The target was a sigma 54-family Nif-specific regulatory protein from Desulfotignum, possibly a single domain of it.

Target sequence: MAHQLTSITGIVIPASWDTSGAILGSAIVTFDEDIVTVADTRAGRLLLQHLRKTVTVRGTLTTGTGSKTIEVLDFHLSNPGDAA

Starting nanobody, numbered sequentially along the chain: QVQLVESGGGLVQAGGSLRLSCAASGYTSSIDFMGWYRQAPGKERELVAGILFFVPYTYYADSVKGRFTISRDNAKNTVYLQMNSLKPEDTAVYYCAANSFGYGSKSYWGQGTQVTVSS

Predicted starting complex, target first:
Amino acid sequence: MAHQLTSITGIVIPASWDTSGAILGSAIVTFDEDIVTVADTRAGRLLLQHLRKTVTVRGTLTTGTGSKTIEVLDFHLSNPGDAA
Amino acid sequence: QVQLVESGGGLVQAGGSLRLSCAASGYTSSIDFMGWYRQAPGKERELVAGILFFVPYTYYADSVKGRFTISRDNAKNTVYLQMNSLKPEDTAVYYCAANSFGYGSKSYWGQGTQVTVSS
Repeated sequence: MAHQLTSITGIVIPASWDTSGAILGSAIVTFDEDIVTVADTRAGRLLLQHLRKTVTVRGTLTTGTGSKTIEVLDFHLSNPGDAA
Repeated sequence: QVQLVESGGGLVQAGGSLRLSCAASGYTSSIDFMGWYRQAPGKERELVAGILFFVPYTYYADSVKGRFTISRDNAKNTVYLQMNSLKPEDTAVYYCAANSFGYGSKSYWGQGTQVTVSS
């Protein structure tokens, strides 16, 4: 399975919750309106501190049937319009 | 600083419909997300549907997709949950929740409204 490092720019949104209502996981909504789920890793969980912000995320993208997931290597905050 | 008031619960026959409302008041300009949770007796609370205020994104639990619709009325700071094709397993207390994601992020909860679906 060939995985390339991919760079994705978009807005951080919540994507999973626990039973108390706390946000457990996030996704990136790209400007093309793709939704890419953020894998539950230490680097990925840091994105929970940046809900509603625009980020550029670098990592390994996995595409399943009707789903996309990124395993985050690193990220930085970015302005809307900095997208590649 | 945000108060949530639910309404619209009640008793309905299986196959029927109900529309829940959640009115937000107070410092509502900071709300980024509103959603509906439900909790049936002896079960864990679950997020049923949610709507984001800063992107056009709605969320639905698999168990309600195609039957429930969340919508928002910006003029009234109100979200609605239209519940169609109701089943006895939808019986629960339904809670409205709101989140702000900015500085000092906060969660707000209503007191809940009972929905009972009879067979």

All structures and outcomes described here were computational predictions, and none was tested by experiment.

The first trial put glutamate in place of the binder's Leu52, in CDR2, and leucine in place of Phe101, in CDR3. Leu52 had rested on the target's Ile13 and Pro14, and Phe101 on its Pro14, Ile23 and Leu51. Relative to the parent, the best design so far, the pair seemed to strongly disfavor the predicted complex. No reliable pose emerged. A charge on a nonpolar surface and the loss of an aromatic ring were both plausible causes, which this trial could not separate.

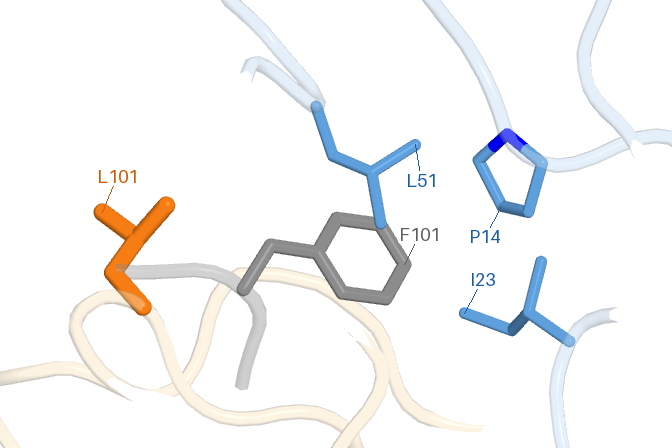
Leucine in place of Phe101 near the target's Pro14, Ile23 and Leu51, with the old side chain gray, the new one orange and target residues blue. Each close-up shows one of several predicted models, with close polar atoms joined by dashes; a bond that most other predictions lack is treated as absent in the text.

The second trial placed leucine at the binder's Phe54, a CDR2 residue lying against the target's Ile11, Ile13 and Arg52. By prediction, this variant probably bound far worse than the parent. It could not be placed on the target with confidence. Leucine is also hydrophobic, so the site probably needed the reach and flat face of the ring.

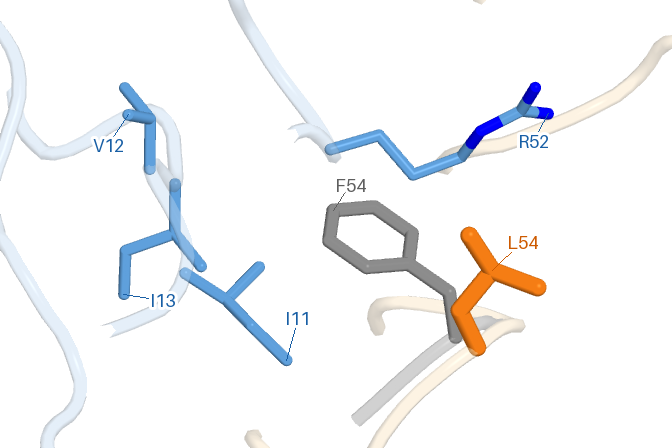
Leucine in place of Phe54, laid onto the parent's pose, with the target's Ile11, Val12, Ile13 and Arg52.

The third trial introduced glutamate in place of the binder's Phe101, the ring that covered the target's Pro14, Ile23 and Leu51. The model suggested that this left affinity lower than before. Glu101 made no lasting contact and the pose shifted, with the binder's Tyr103 moving onto Ile23 and Leu51 while its Phe33 left the target's Trp17. A carboxylate was presumably a poor partner for this hydrophobic patch.

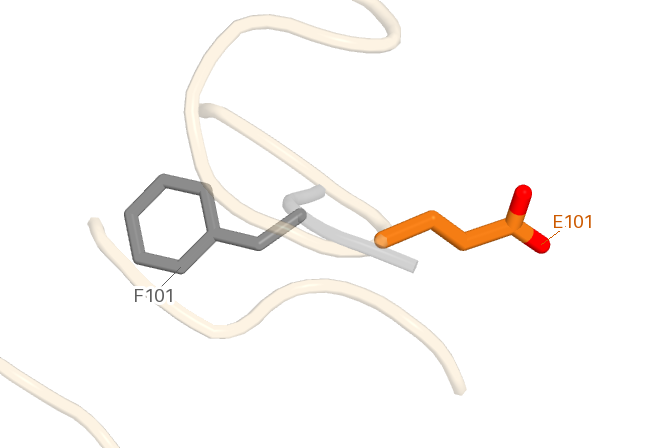
Glutamate in place of Phe101, with the parent laid onto the new pose and no target residue near enough to be drawn.

In the fourth trial, phenylalanine took the place of the binder's Leu52, over the target's Ile13 and Pro14. Assessed against the target, the variant showed a predicted loss in affinity. Phe52 kept the same partners, and the binder's Pro56 reached the target's Glu33, but the binder's Phe33 again lost the target's Trp17. The larger side chain may have altered how the neighboring surfaces fitted together.

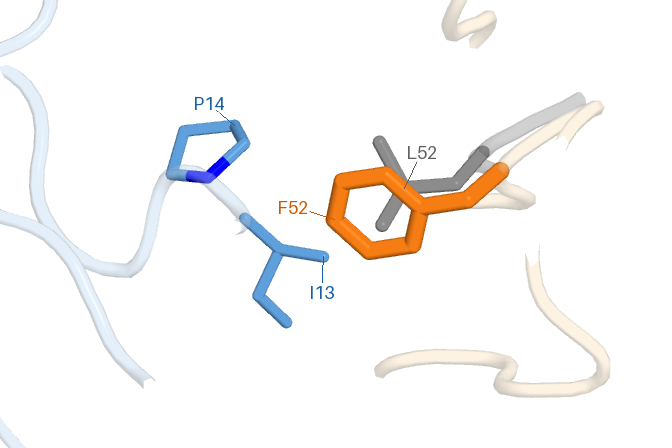
Phenylalanine in place of Leu52, beside the target's Ile13 and Pro14.

The fifth trial put valine in place of the binder's Tyr57, which extended from CDR2 to the target's Ile13 and Ile35. In the model, the mutation seemed to favor complex formation, and the variant became the parent. Val57 held only Ile13, but the binder's Val55 now met the target's Val29, and its Tyr59 lay against the target's Pro14 and hydrogen-bonded to that residue's backbone. Removing a bulky ring apparently let CDR2 settle closer to the target's strands.

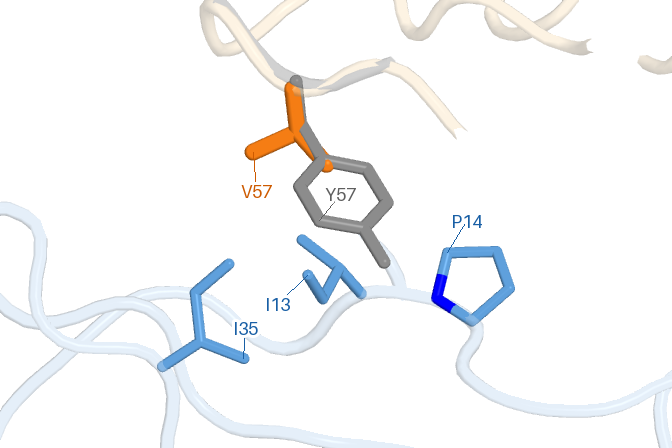
Valine in place of Tyr57, with the target's Ile13, Pro14 and Ile35.

The sixth trial tested asparagine in place of the binder's Ser105, a CDR3 residue with no consistent target contact. Predicted binding was probably about the same as the parent's, and the mutation was not kept. Asn105 was no more engaged than the serine, so exchanging these small polar residues seemed to matter little.

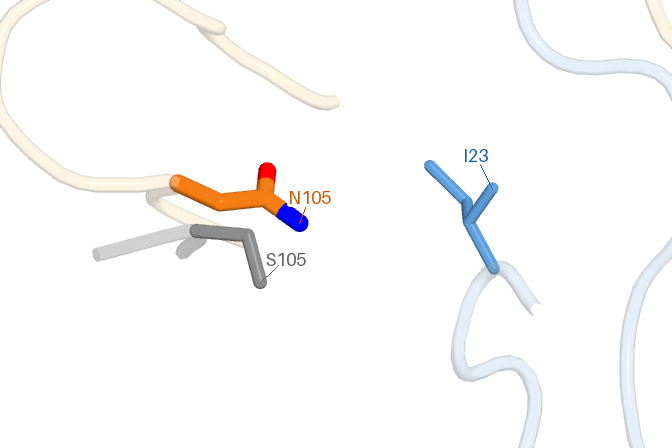
Asparagine in place of Ser105, near the target's Ile23.

The seventh trial returned to leucine in place of the binder's Phe54, the partner of the target's Ile11, Ile13 and Arg52, now in the parent carrying Val57. The model suggested that this left affinity far lower than before. Leu54 only grazed Ile11 and Arg52, and the binder's adjacent Val55 lost both Ile11 and Val29 of the target. The ring therefore appeared to steady this part of CDR2 as well as making contacts of its own.

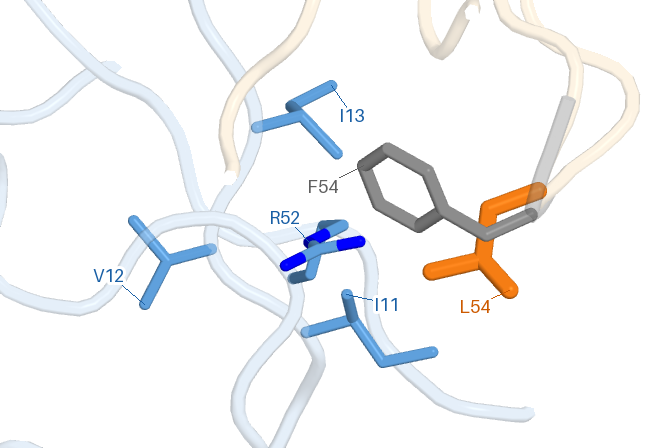
Leucine in place of Phe54, among the target's Ile11, Val12, Ile13 and Arg52.

The eighth trial introduced glutamate in place of the binder's Asn99, in CDR3, which had no stable hold on the target. The result was a predicted gain in affinity, and Glu99 was carried forward alongside Val57. The new side chain formed a hydrogen bond with the target's Trp17. Glutamate is one carbon longer than asparagine, and that length probably brought an acceptor within reach of the indole NH.

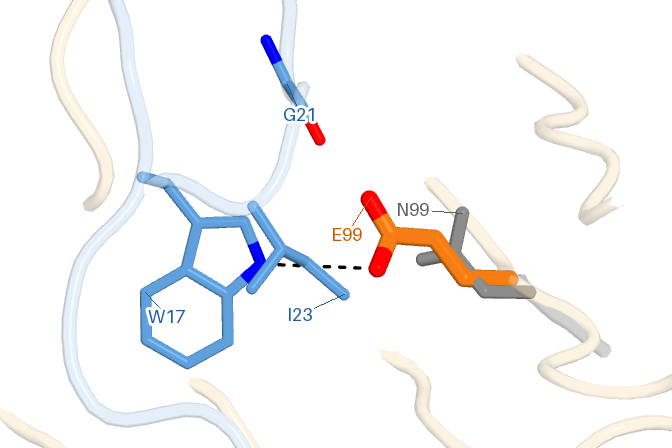
Glutamate in place of Asn99, with the target's Trp17, Gly21 and Ile23.

The ninth trial examined glutamate in place of the binder's Leu52 on its own, at the contact with the target's Ile13 and Pro14. Relative to the parent, it seemed to strongly disfavor the modelled complex. No dependable pose was found. Those target side chains offer nothing to compensate a buried charge, and together with the phenylalanine result this suggested that the position needed a nonpolar residue of moderate size.

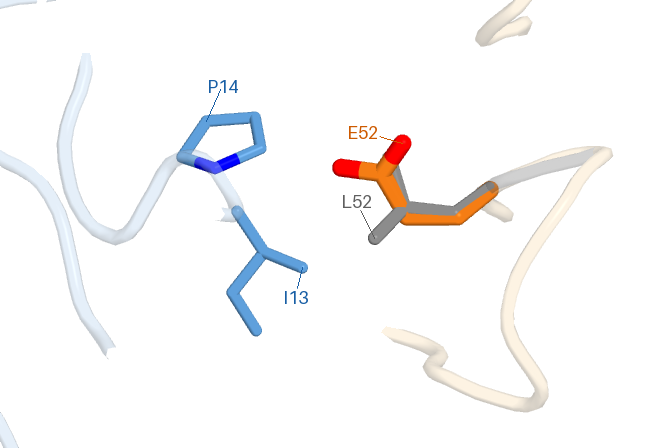
Glutamate in place of Leu52, laid onto the parent's pose, with the target's Ile13 and Pro14.

The tenth trial placed asparagine at the binder's still unengaged Ser105, this time with Glu99 present. The variant was predicted to bind about as well as the parent, which was retained. Asn105 brushed the target's Ile23 and Leu51, evidently too lightly to make a difference.

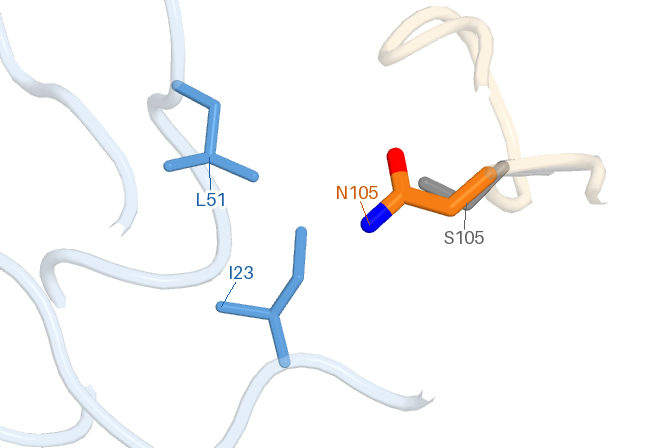
Asparagine in place of Ser105, with the target's Ile23 and Leu51.

The eleventh trial combined asparagine in place of the binder's Ser105 with valine in place of its Ser107, also in CDR3. Neither serine had made steady contact with the target. The model suggested that the pair left affinity higher than before, and both mutations entered the parent. Val107 rested on the target's Gly21, Asn105 only skimmed its Leu51, and the binder's Glu99 gained contact with the target's Ile23. Because Asn105 alone had been neutral in the same parent, valine was the likelier source of the gain, perhaps by covering the loop backbone that glycine leaves exposed.

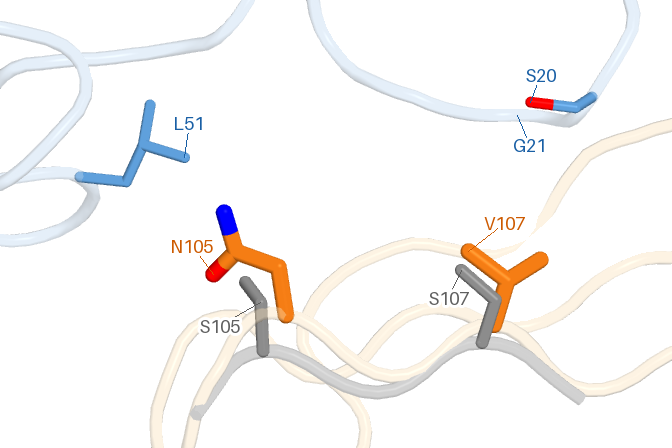
Valine in place of Ser107 and asparagine in place of Ser105, with the target's Ser20, Gly21 and Leu51.

The twelfth trial put tyrosine in place of the binder's Phe101, which by then touched the target's Arg52 as well as Pro14, Ile23 and Leu51. The variant showed a large predicted loss in affinity. The pose shifted, and Tyr101 kept only Arg52. The binder's Phe33 and Leu47 left the target's Trp17, and its Glu44 left the target's Thr19. New contacts from the binder's Leu47, Leu52 and Thr58 to the target's Ile35, Ile11 and Glu33, respectively, did not compensate. The added hydroxyl probably found neither room nor a polar partner in the original site.

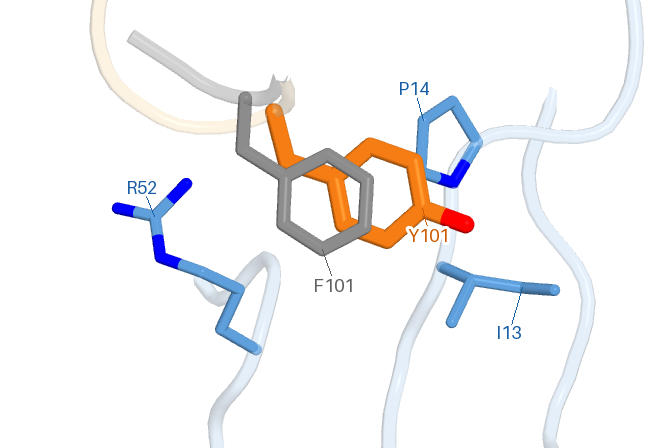
Tyrosine in place of Phe101, with the parent laid onto the new pose and the target's Ile13, Pro14 and Arg52 drawn.

The thirteenth trial tested leucine alone in place of the binder's Phe101, against the same patch of the target's Pro14, Ile23, Leu51 and Arg52. In the prediction, it seemed to disfavor complex formation. Leu101 preserved the other contacts but no longer reached Ile23. Taken with the glutamate and tyrosine results, this implied that the site preferred a side chain both broad and wholly nonpolar.

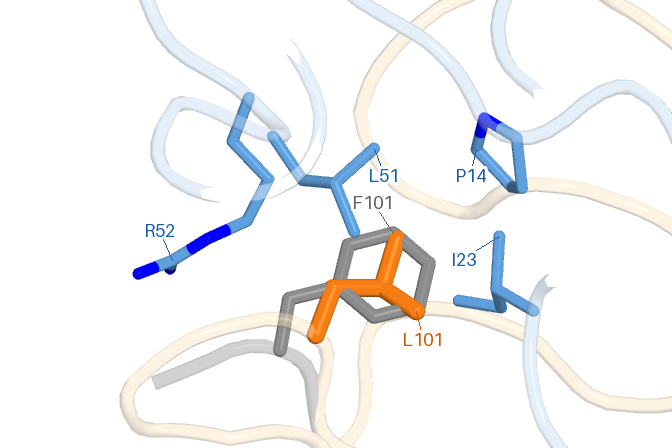
Leucine in place of Phe101, with the target's Pro14, Ile23, Leu51 and Arg52.

The fourteenth trial paired phenylalanine in place of the binder's Tyr59 with glycine in place of its Glu99. Tyr59 had hydrogen-bonded to the backbone of the target's Pro14 and lain against Pro14 and Trp17, while Glu99 had hydrogen-bonded to Trp17 and touched the target's Ile23. According to the model, the variant probably bound worse than the parent. Phe59 retained only Trp17, Gly99 made no regular contact, and the binder's Val55 slipped off the target's Val29. Each mutation removed a hydrogen bond, so the cost could not be assigned to either.

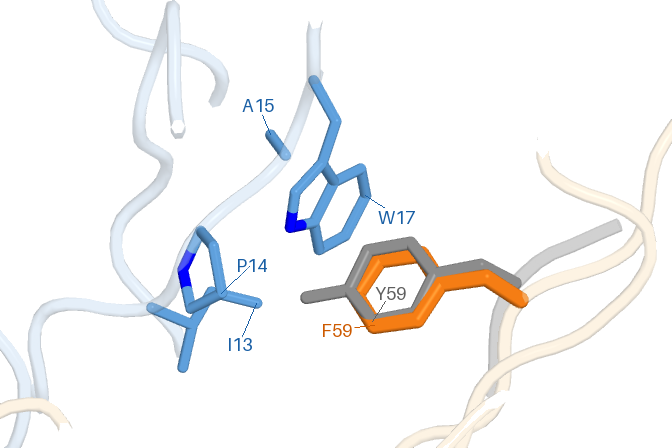
Phenylalanine in place of Tyr59, with the target's Ile13, Pro14, Ala15 and Trp17.

The fifteenth trial introduced threonine in place of the binder's Asp32, a CDR1 residue that lay against the target's Arg52 and formed a salt bridge with it. The model suggested that this left affinity far lower than before. The variant had no trustworthy pose. Threonine cannot supply the complementary charge, which had probably helped to orient the binder.

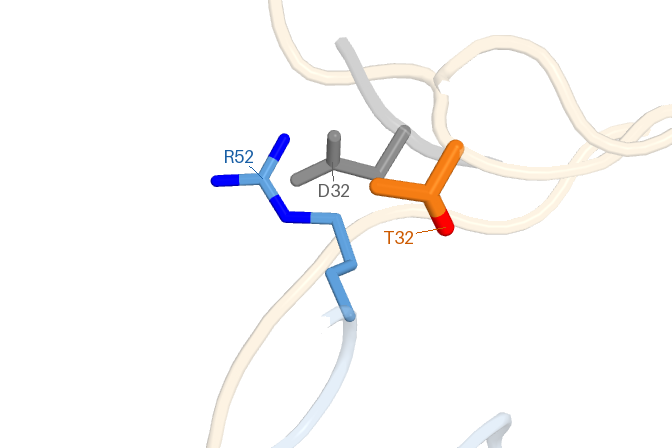
Threonine in place of Asp32, beside the target's Arg52.

The seventeenth position along the target was not involved in the sixteenth trial, which put glycine in place of the binder's Asp32, the salt-bridge partner of the target's Arg52. The outcome was a predicted loss in affinity. Gly32 did not engage the target, and the binder's Val57 lost the target's Ile13. Both replacements pointed to the value of the charge pair, although the contacts did not explain why glycine cost less than threonine.

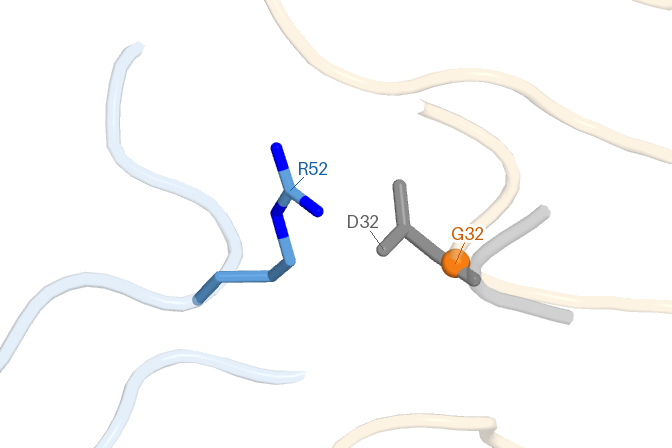
Glycine in place of Asp32, beside the target's Arg52.

The seventeenth trial combined glutamine in place of the binder's Glu99, which engaged the target's Trp17 and Ile23, with aspartate in place of its Gly102, a CDR3 residue without steady contact. The pair seemed to leave predicted complex formation essentially unaffected and was not adopted. Gln99 kept the Trp17 hydrogen bond and the Ile23 contact, and added a hydrogen bond to the backbone of the target's Gly21. The binder's Asn105 met Ile23, while Asp102 remained unengaged. Length and hydrogen bonding may thus have mattered more than charge at position 99, although the two mutations could have offset each other.

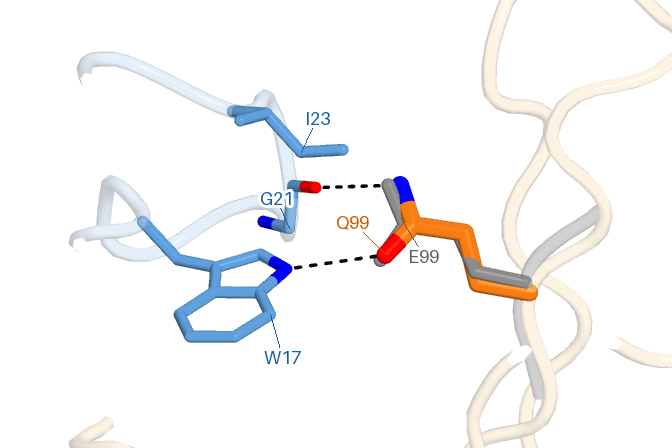
Glutamine in place of Glu99, with the target's Trp17, Gly21 and Ile23.

The best design overall came from the eleventh trial and carried Val57, Glu99, Asn105 and Val107. It was predicted to bind far better than the starting nanobody, with a confidently modelled interface in which Val57 also reached the target's Ile35.

Final sequence: QVQLVESGGGLVQAGGSLRLSCAASGYTSSIDFMGWYRQAPGKERELVAGILFFVPVTYYADSVKGRFTISRDNAKNTVYLQMNSLKPEDTAVYYCAAESFGYGNKVYWGQGTQVTVSS

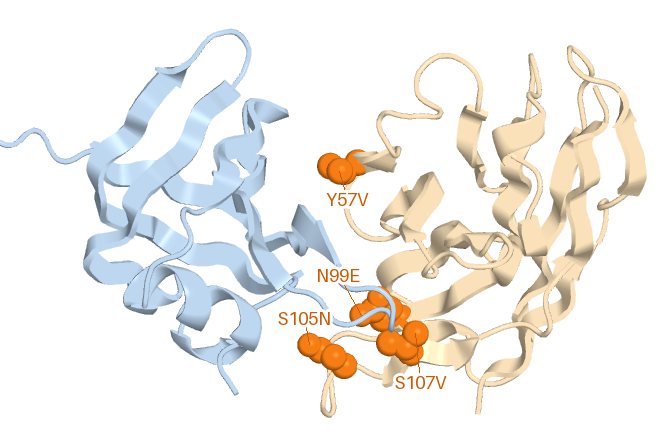
The final complex, with the target pale blue, the binder pale orange and the side chains that differed from the start as orange spheres.

The predictions favored a binder that covered the target's hydrophobic surface with closely fitted side chains. They called for phenylalanine at binder position 54, over the target's Ile11, Ile13 and Arg52, and at position 101, over its Pro14, Ile23, Leu51 and Arg52. Aliphatic residues suited binder positions 52 and 57, with leucine and valine on the target's Ile13, and probably position 107, with valine on its Gly21. The binder's Phe33, Glu44, Leu47, Val55 and Trp109 completed the interface but were never varied.

Polar groups were favored where the target offered a partner: aspartate at binder position 32 for the target's Arg52, and glutamate or possibly glutamine at 99 for its Trp17. The hydroxyl of the binder's Tyr59 probably served the backbone of the target's Pro14, though it was not tested alone. The predictions argued against a negative charge at binder position 52 or 101, aromatic bulk at 52 or 57, leucine at 54 or 101, a hydroxyl on the ring at 101, and loss of the acid at 32.